Biochemist: The target is a response regulator receiver domain-containing protein from the Rhizobium/Agrobacterium group.

Its sequence is: MFAPILLLEDQPFIALDLEEVLDESGHPNHVTFTTCVEASEWLEVNTPSLAIVDPRLSDGMCTVVVRRLSELAVPFIVYSGEGESLRAAEPAFASGHLLGKPALPDEMIAAVTRALNPV

The starting minibinder is: SKKKRLERQLVFIKRILKRGKKRIRKLRKQIKNSKISGKAKKKAKKELEELEEKKKIVAKEEGEAAKELEKA

Structural biologist: Every structure and outcome here is a computed prediction, with no experiment to confirm it.

Biochemist: With the starting binder as the baseline, what does Q9Y/I16V/R19K/L51F do to affinity for the target?

Structural biologist: It greatly reduces predicted affinity. On the binder's first helix, the shorter V16 no longer reaches target I14. Binder R19 forms salt bridges with target D17, E20 and E24, whereas K19 keeps only the one to D17. On the second helix, F51 adds contact with target L16, apparently too little to compensate.

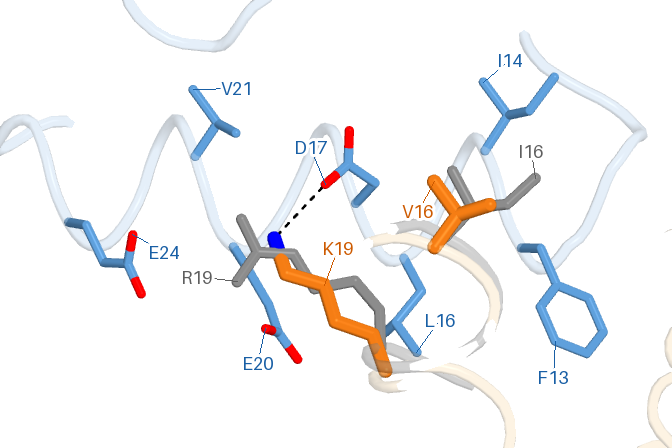
R19K and I16V near target F13, I14, D17 and E20, with old side chains gray, new ones orange and target residues blue. In every panel, a dashed line is a polar contact in that particular model; the text follows the consensus of the predictions, so the two can differ.

Biochemist: What verdict would you give R15Y/R19M/L51A?

Structural biologist: Very unfavourable; predicted binding falls steeply. The replacements remove both arginines that pair with target D17 and shrink a leucine resting on target P12 and F13. The variant cannot be placed reliably, so its new contacts are unknown.

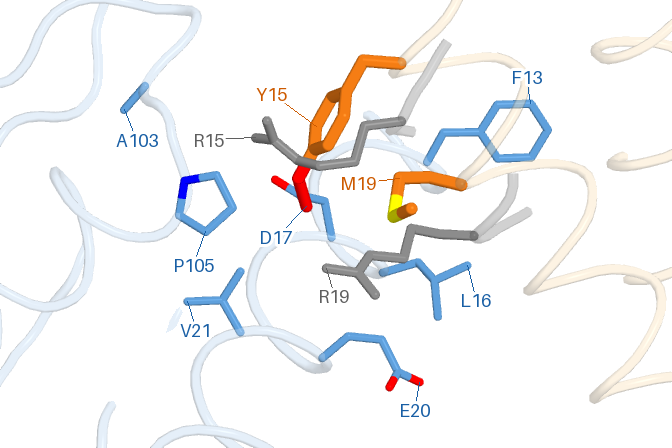
R19M and R15Y near target D17, E20 and P105.

Biochemist: Relative to the baseline, would F12W/R15N/K55E/V58L be expected to raise or lower binding?

Structural biologist: Lower it, and by a large predicted margin. Binder N15 gives up the arginine's salt bridge to target D17 and its hydrogen bond to the target A103 backbone, while binder I16 loses target I14. The other replaced positions keep their partners. No single replacement can be blamed.

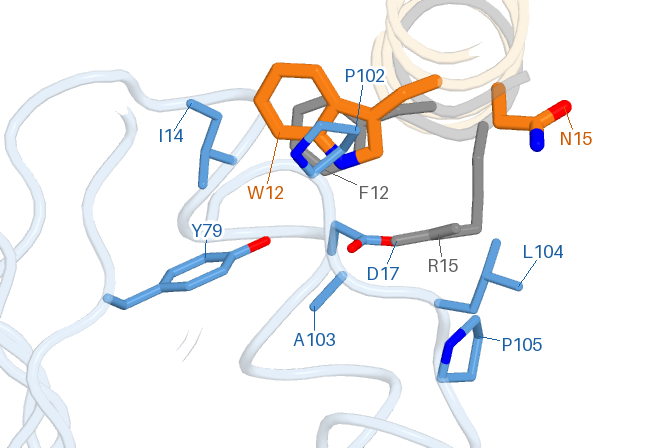
F12W and R15N near target I14, D17, Y79 and P102.

Biochemist: Would R8L/R15H/K22Q/K55R outcompete the baseline for the target?

Structural biologist: No, it is predicted to lose badly. Binder R8, R15 and K22 pair with target E107, D17 and E20 respectively, and all become largely neutral. That may cost too much attraction at once, though there is no dependable pose to check.

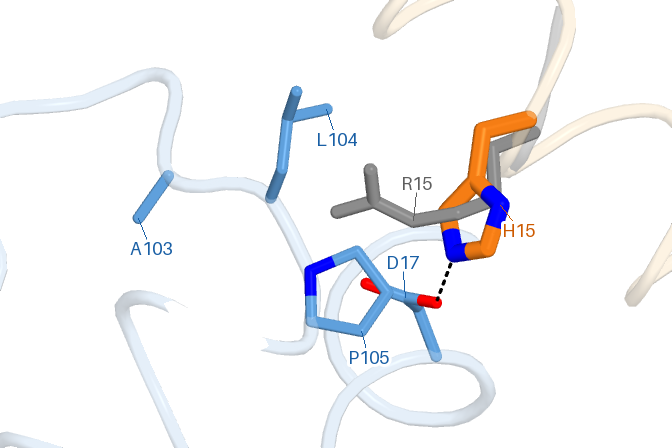
R15H near target D17, A103, L104 and P105.

Biochemist: How does R8G/L17Y/G20S/K22R affect affinity?

Structural biologist: It reduces modelled affinity sharply. Binder G8 lacks the arginine's links to target P102 and E107, Y17 loses the leucine's contact with target F13, and R22 pairs with target E24 instead of E20. The binder shifts, and its I16 leaves target I14. Glycine may also loosen the helix.

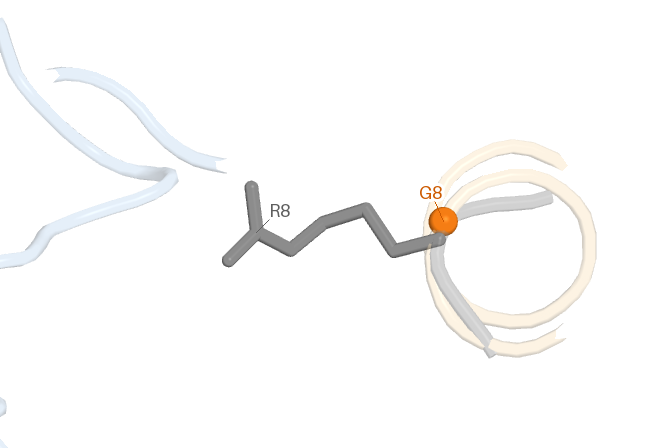
R8G, with the old binder laid onto the new pose and no target residue close enough to draw.

Biochemist: What is your verdict on F12L/R15L/R19H/K54W?

Structural biologist: Strongly unfavourable for predicted binding. The binder loses an aromatic ring against target I14 and P102 and both arginines at target D17, while gaining bulk beside target P12 and F13. No trustworthy arrangement emerges to show which matters most.

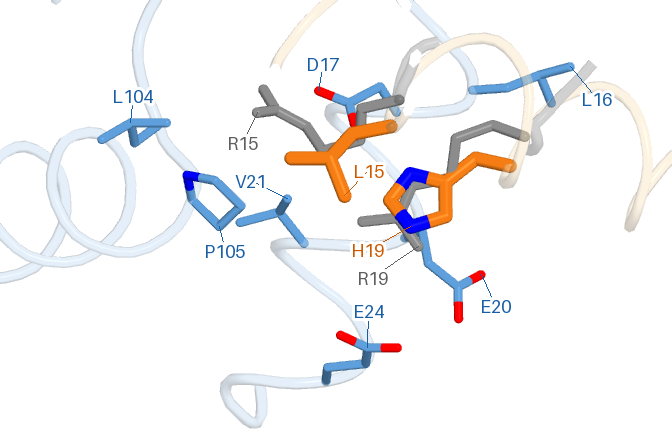
R19H and R15L near target D17, E20, E24 and P105.

Biochemist: Should R8K/L51K/K55E raise or lower binding against the baseline?

Structural biologist: Lower it, according to the prediction. The binder moves, and its K8 lies against target K101 instead of linking to P102 and E107. Neither K51 nor E55 on the second helix keeps hold of target F13. A charge at binder position 51 plausibly suits that nonpolar patch poorly.

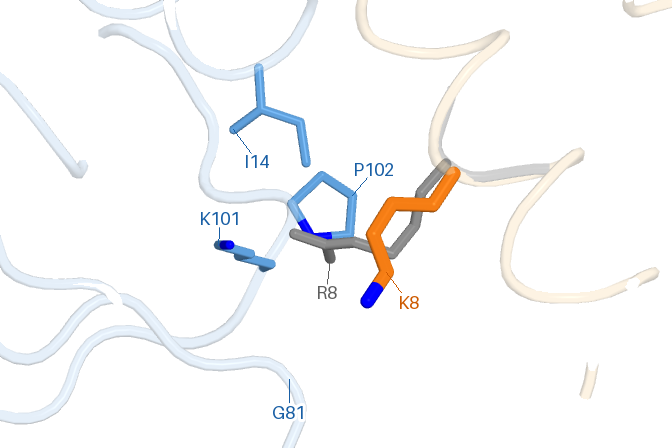
R8K near target K101 and P102, with the old binder laid onto the new pose.

Biochemist: Would F12V/R15Q/L51S beat the baseline for the target?

Structural biologist: No, it is expected to fall far behind. Valine offers target I14 and P102 less surface, glutamine cannot form a salt bridge with target D17, and serine is a small, polar partner for target F13. This is inference from the old contacts, since the variant's placement is uncertain.

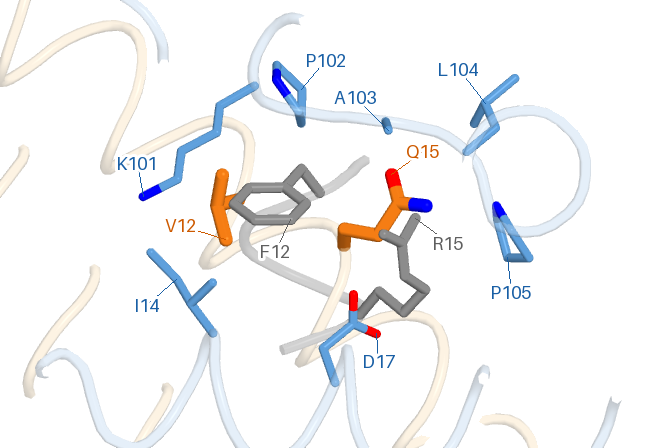
F12V and R15Q near target I14, D17, P102 and P105.

Biochemist: What does R8T/F12W/R19A/K21R do to affinity?

Structural biologist: It raises predicted affinity, and this variant becomes the baseline. Binder W12 still covers target I14 and P102, reaches target L104, and hydrogen bonds to target Y79, something phenylalanine has no ring NH for. Binder T8 and V11 also settle against target L104. Binder A19 sits against target L16 and D17, while R21 only grazes target F13. The salt bridges from binder positions 8 and 19 disappear, so the new packing and hydrogen bond may outweigh them, but the credit belongs to the whole set.

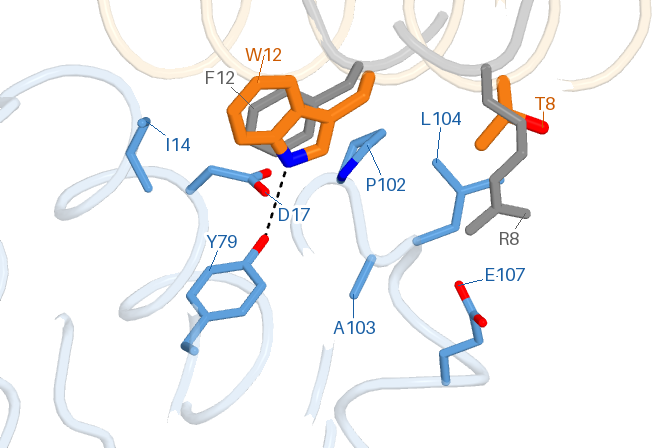
F12W and R8T near target I14, Y79, P102 and L104.

Biochemist: How would you judge R15F/I16F/R23L/L51Y on this new baseline?

Structural biologist: Unfavourable; computed binding drops a long way. The binder loses its salt bridge to target D17, and larger rings replace its I16 and L51, both neighbours of target F13. Crowding is possible, but the pose is too uncertain to show it.

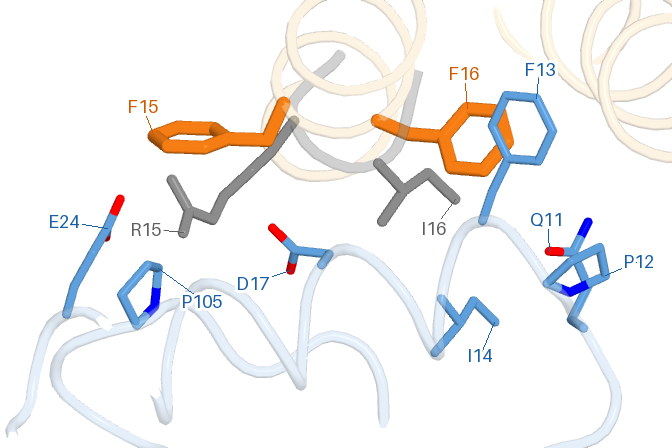
R15F and I16F near target F13, I14 and D17, with the variant laid onto the earlier design's pose.

Biochemist: Would you expect R15K/L17R/R21K/K22M to raise or lower binding?

Structural biologist: Lower it considerably, the prediction says. Binder R17 puts a charge where leucine touches target F13, and M22 cannot keep the salt bridge to target E20. Either could contribute, although no reliable structure confirms it.

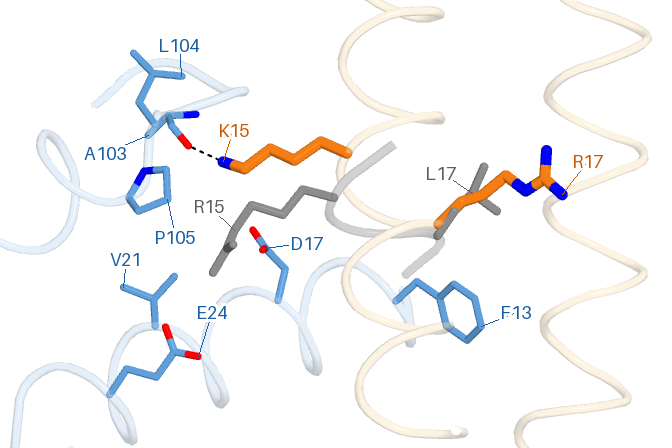
R15K and L17R near target F13, D17 and P105.

Biochemist: Would I16L/R23I/K54E outcompete the baseline?

Structural biologist: No, it is predicted to lose. Binder L16 still meets target F13, I14 and D17, I23 still meets target L16, and E54 still meets target P12 and F13. Binder W12 even gains target K101. The contacts do not explain the decline.

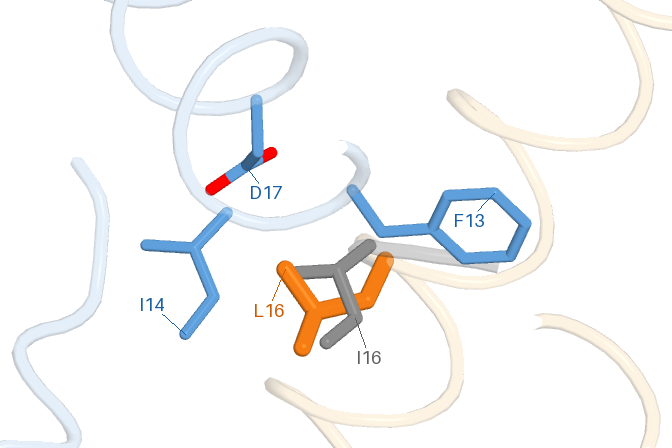
I16L near target F13, I14 and D17.

Biochemist: What happens to affinity with W12Y/K22D/I24P?

Structural biologist: Predicted affinity falls greatly. Tyrosine may not reproduce the tryptophan's bond to target Y79, aspartate puts a like charge near target E20, and proline tends to break a helix. With no credible pose, these remain possible causes.

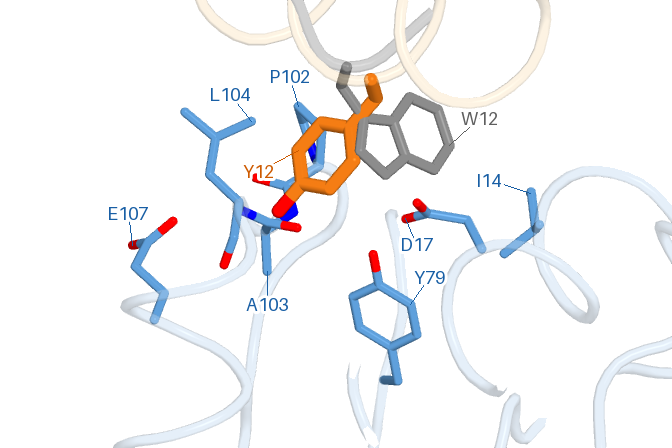
W12Y near target I14, Y79 and P102, with the variant laid onto the earlier design's pose.

Biochemist: What verdict does V11A/R15N/K55E get?

Structural biologist: Favourable; predicted binding goes up, and these replacements join the baseline. Binder A11 keeps target L104 and E55 keeps target F13. Binder N15 loses the salt bridge to target D17 and only brushes the surface, but on the second helix K54 gains target Q11 and V58 regains target F13.

R15N and K55E also appear, with F12W, in the much poorer variant containing V58L. The difference could lie in that leucine or in the other replacements now present.

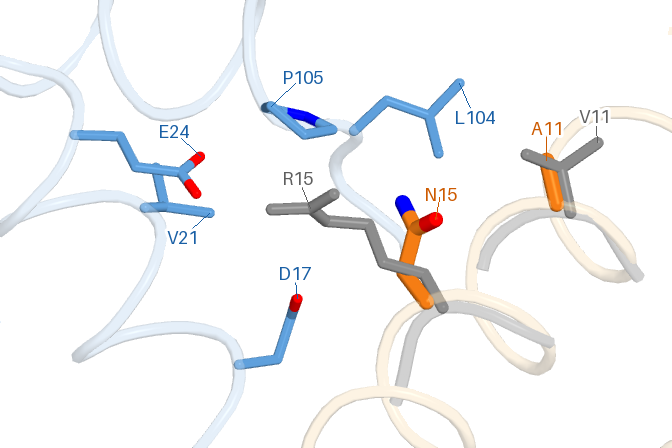
R15N and V11A near target D17, L104 and P105.

Biochemist: Relative to that baseline, would A11D/I16V/E55D/V58A raise or lower binding?

Structural biologist: Lower it, with a large predicted loss. Binder D11 brings a charge to the spot facing nonpolar target L104, and the other replacements all shorten side chains around target F13. Poorer packing is a reasonable guess, as the new contacts cannot be established.

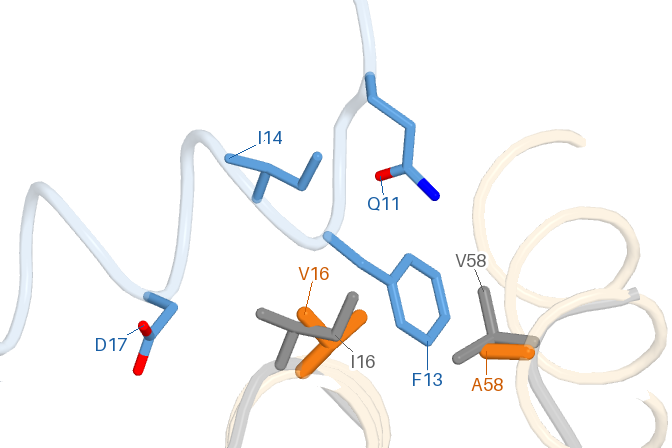
I16V and V58A near target Q11, F13 and I14, with the variant laid onto the earlier design's pose.

Biochemist: Would N15F/I16K/K22R/K54M win against the baseline?

Structural biologist: No, it is modelled to bind far more weakly. Binder I16 lies against target F13 and I14, where lysine's charge may be costly despite nearby target D17. Binder K54, which touches target Q11, P12 and F13, also changes. The binding geometry is unresolved, so the cause stays open.

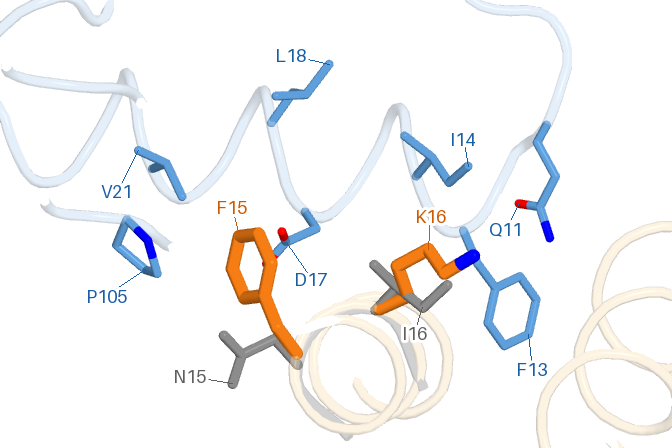
I16K and N15F near target F13, I14, D17 and P105, with the variant laid onto the earlier design's pose.

Biochemist: Which design comes out best overall?

Structural biologist: The one carrying R8T/V11A/F12W/R15N/R19A/K21R/K55E. It is predicted to bind better than the start, and its interface is modelled with confidence.

Its sequence is: SKKKRLETQLAWIKNILKAGRKRIRKLRKQIKNSKISGKAKKKAKKELEELEEKEKIVAKEEGEAAKELEKA

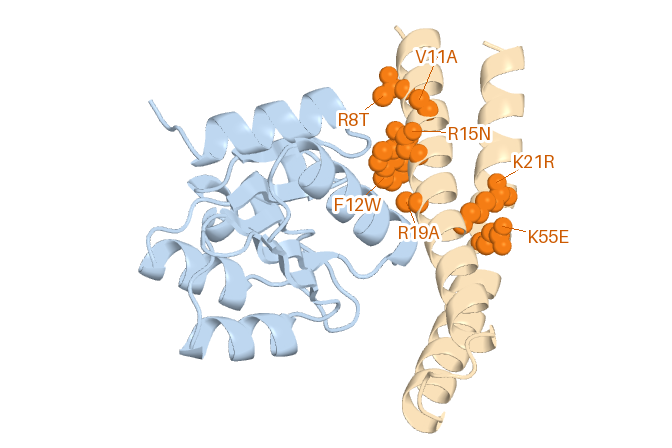
The whole final complex, with the target pale blue, the binder pale orange and side chains that differ from the start as orange spheres.

Biochemist: So what does this target want from a binder?

Structural biologist: The predictions favour covering two largely nonpolar patches. Target F13 is surrounded by binder I16, L17, L51 and V58, together with the long side chains of K54 and E55. Medium-sized aliphatic residues appear to suit the first four positions. Every variant changing I16, L17, L51 or V58 fares worse, though always alongside other replacements. At the second patch, the favoured arrangement has binder W12 against target I14 and P102 and hydrogen bonded to target Y79, with the binder's small T8 and A11 against target L104.

Along the target's acidic helix, the best design keeps binder K22 paired with target E20, and binder A19 and R23 against target L16. The starting arginines at binder positions 8, 15 and 19 are dispensable in this combination, even though most variants removing them do poorly.

The predictions argue against sets that put charge at binder positions 11, 16, 17 or 51, shrink or enlarge the aliphatic residues around target F13, give up the lysine facing target E20, or introduce glycine or proline into the binder's first helix.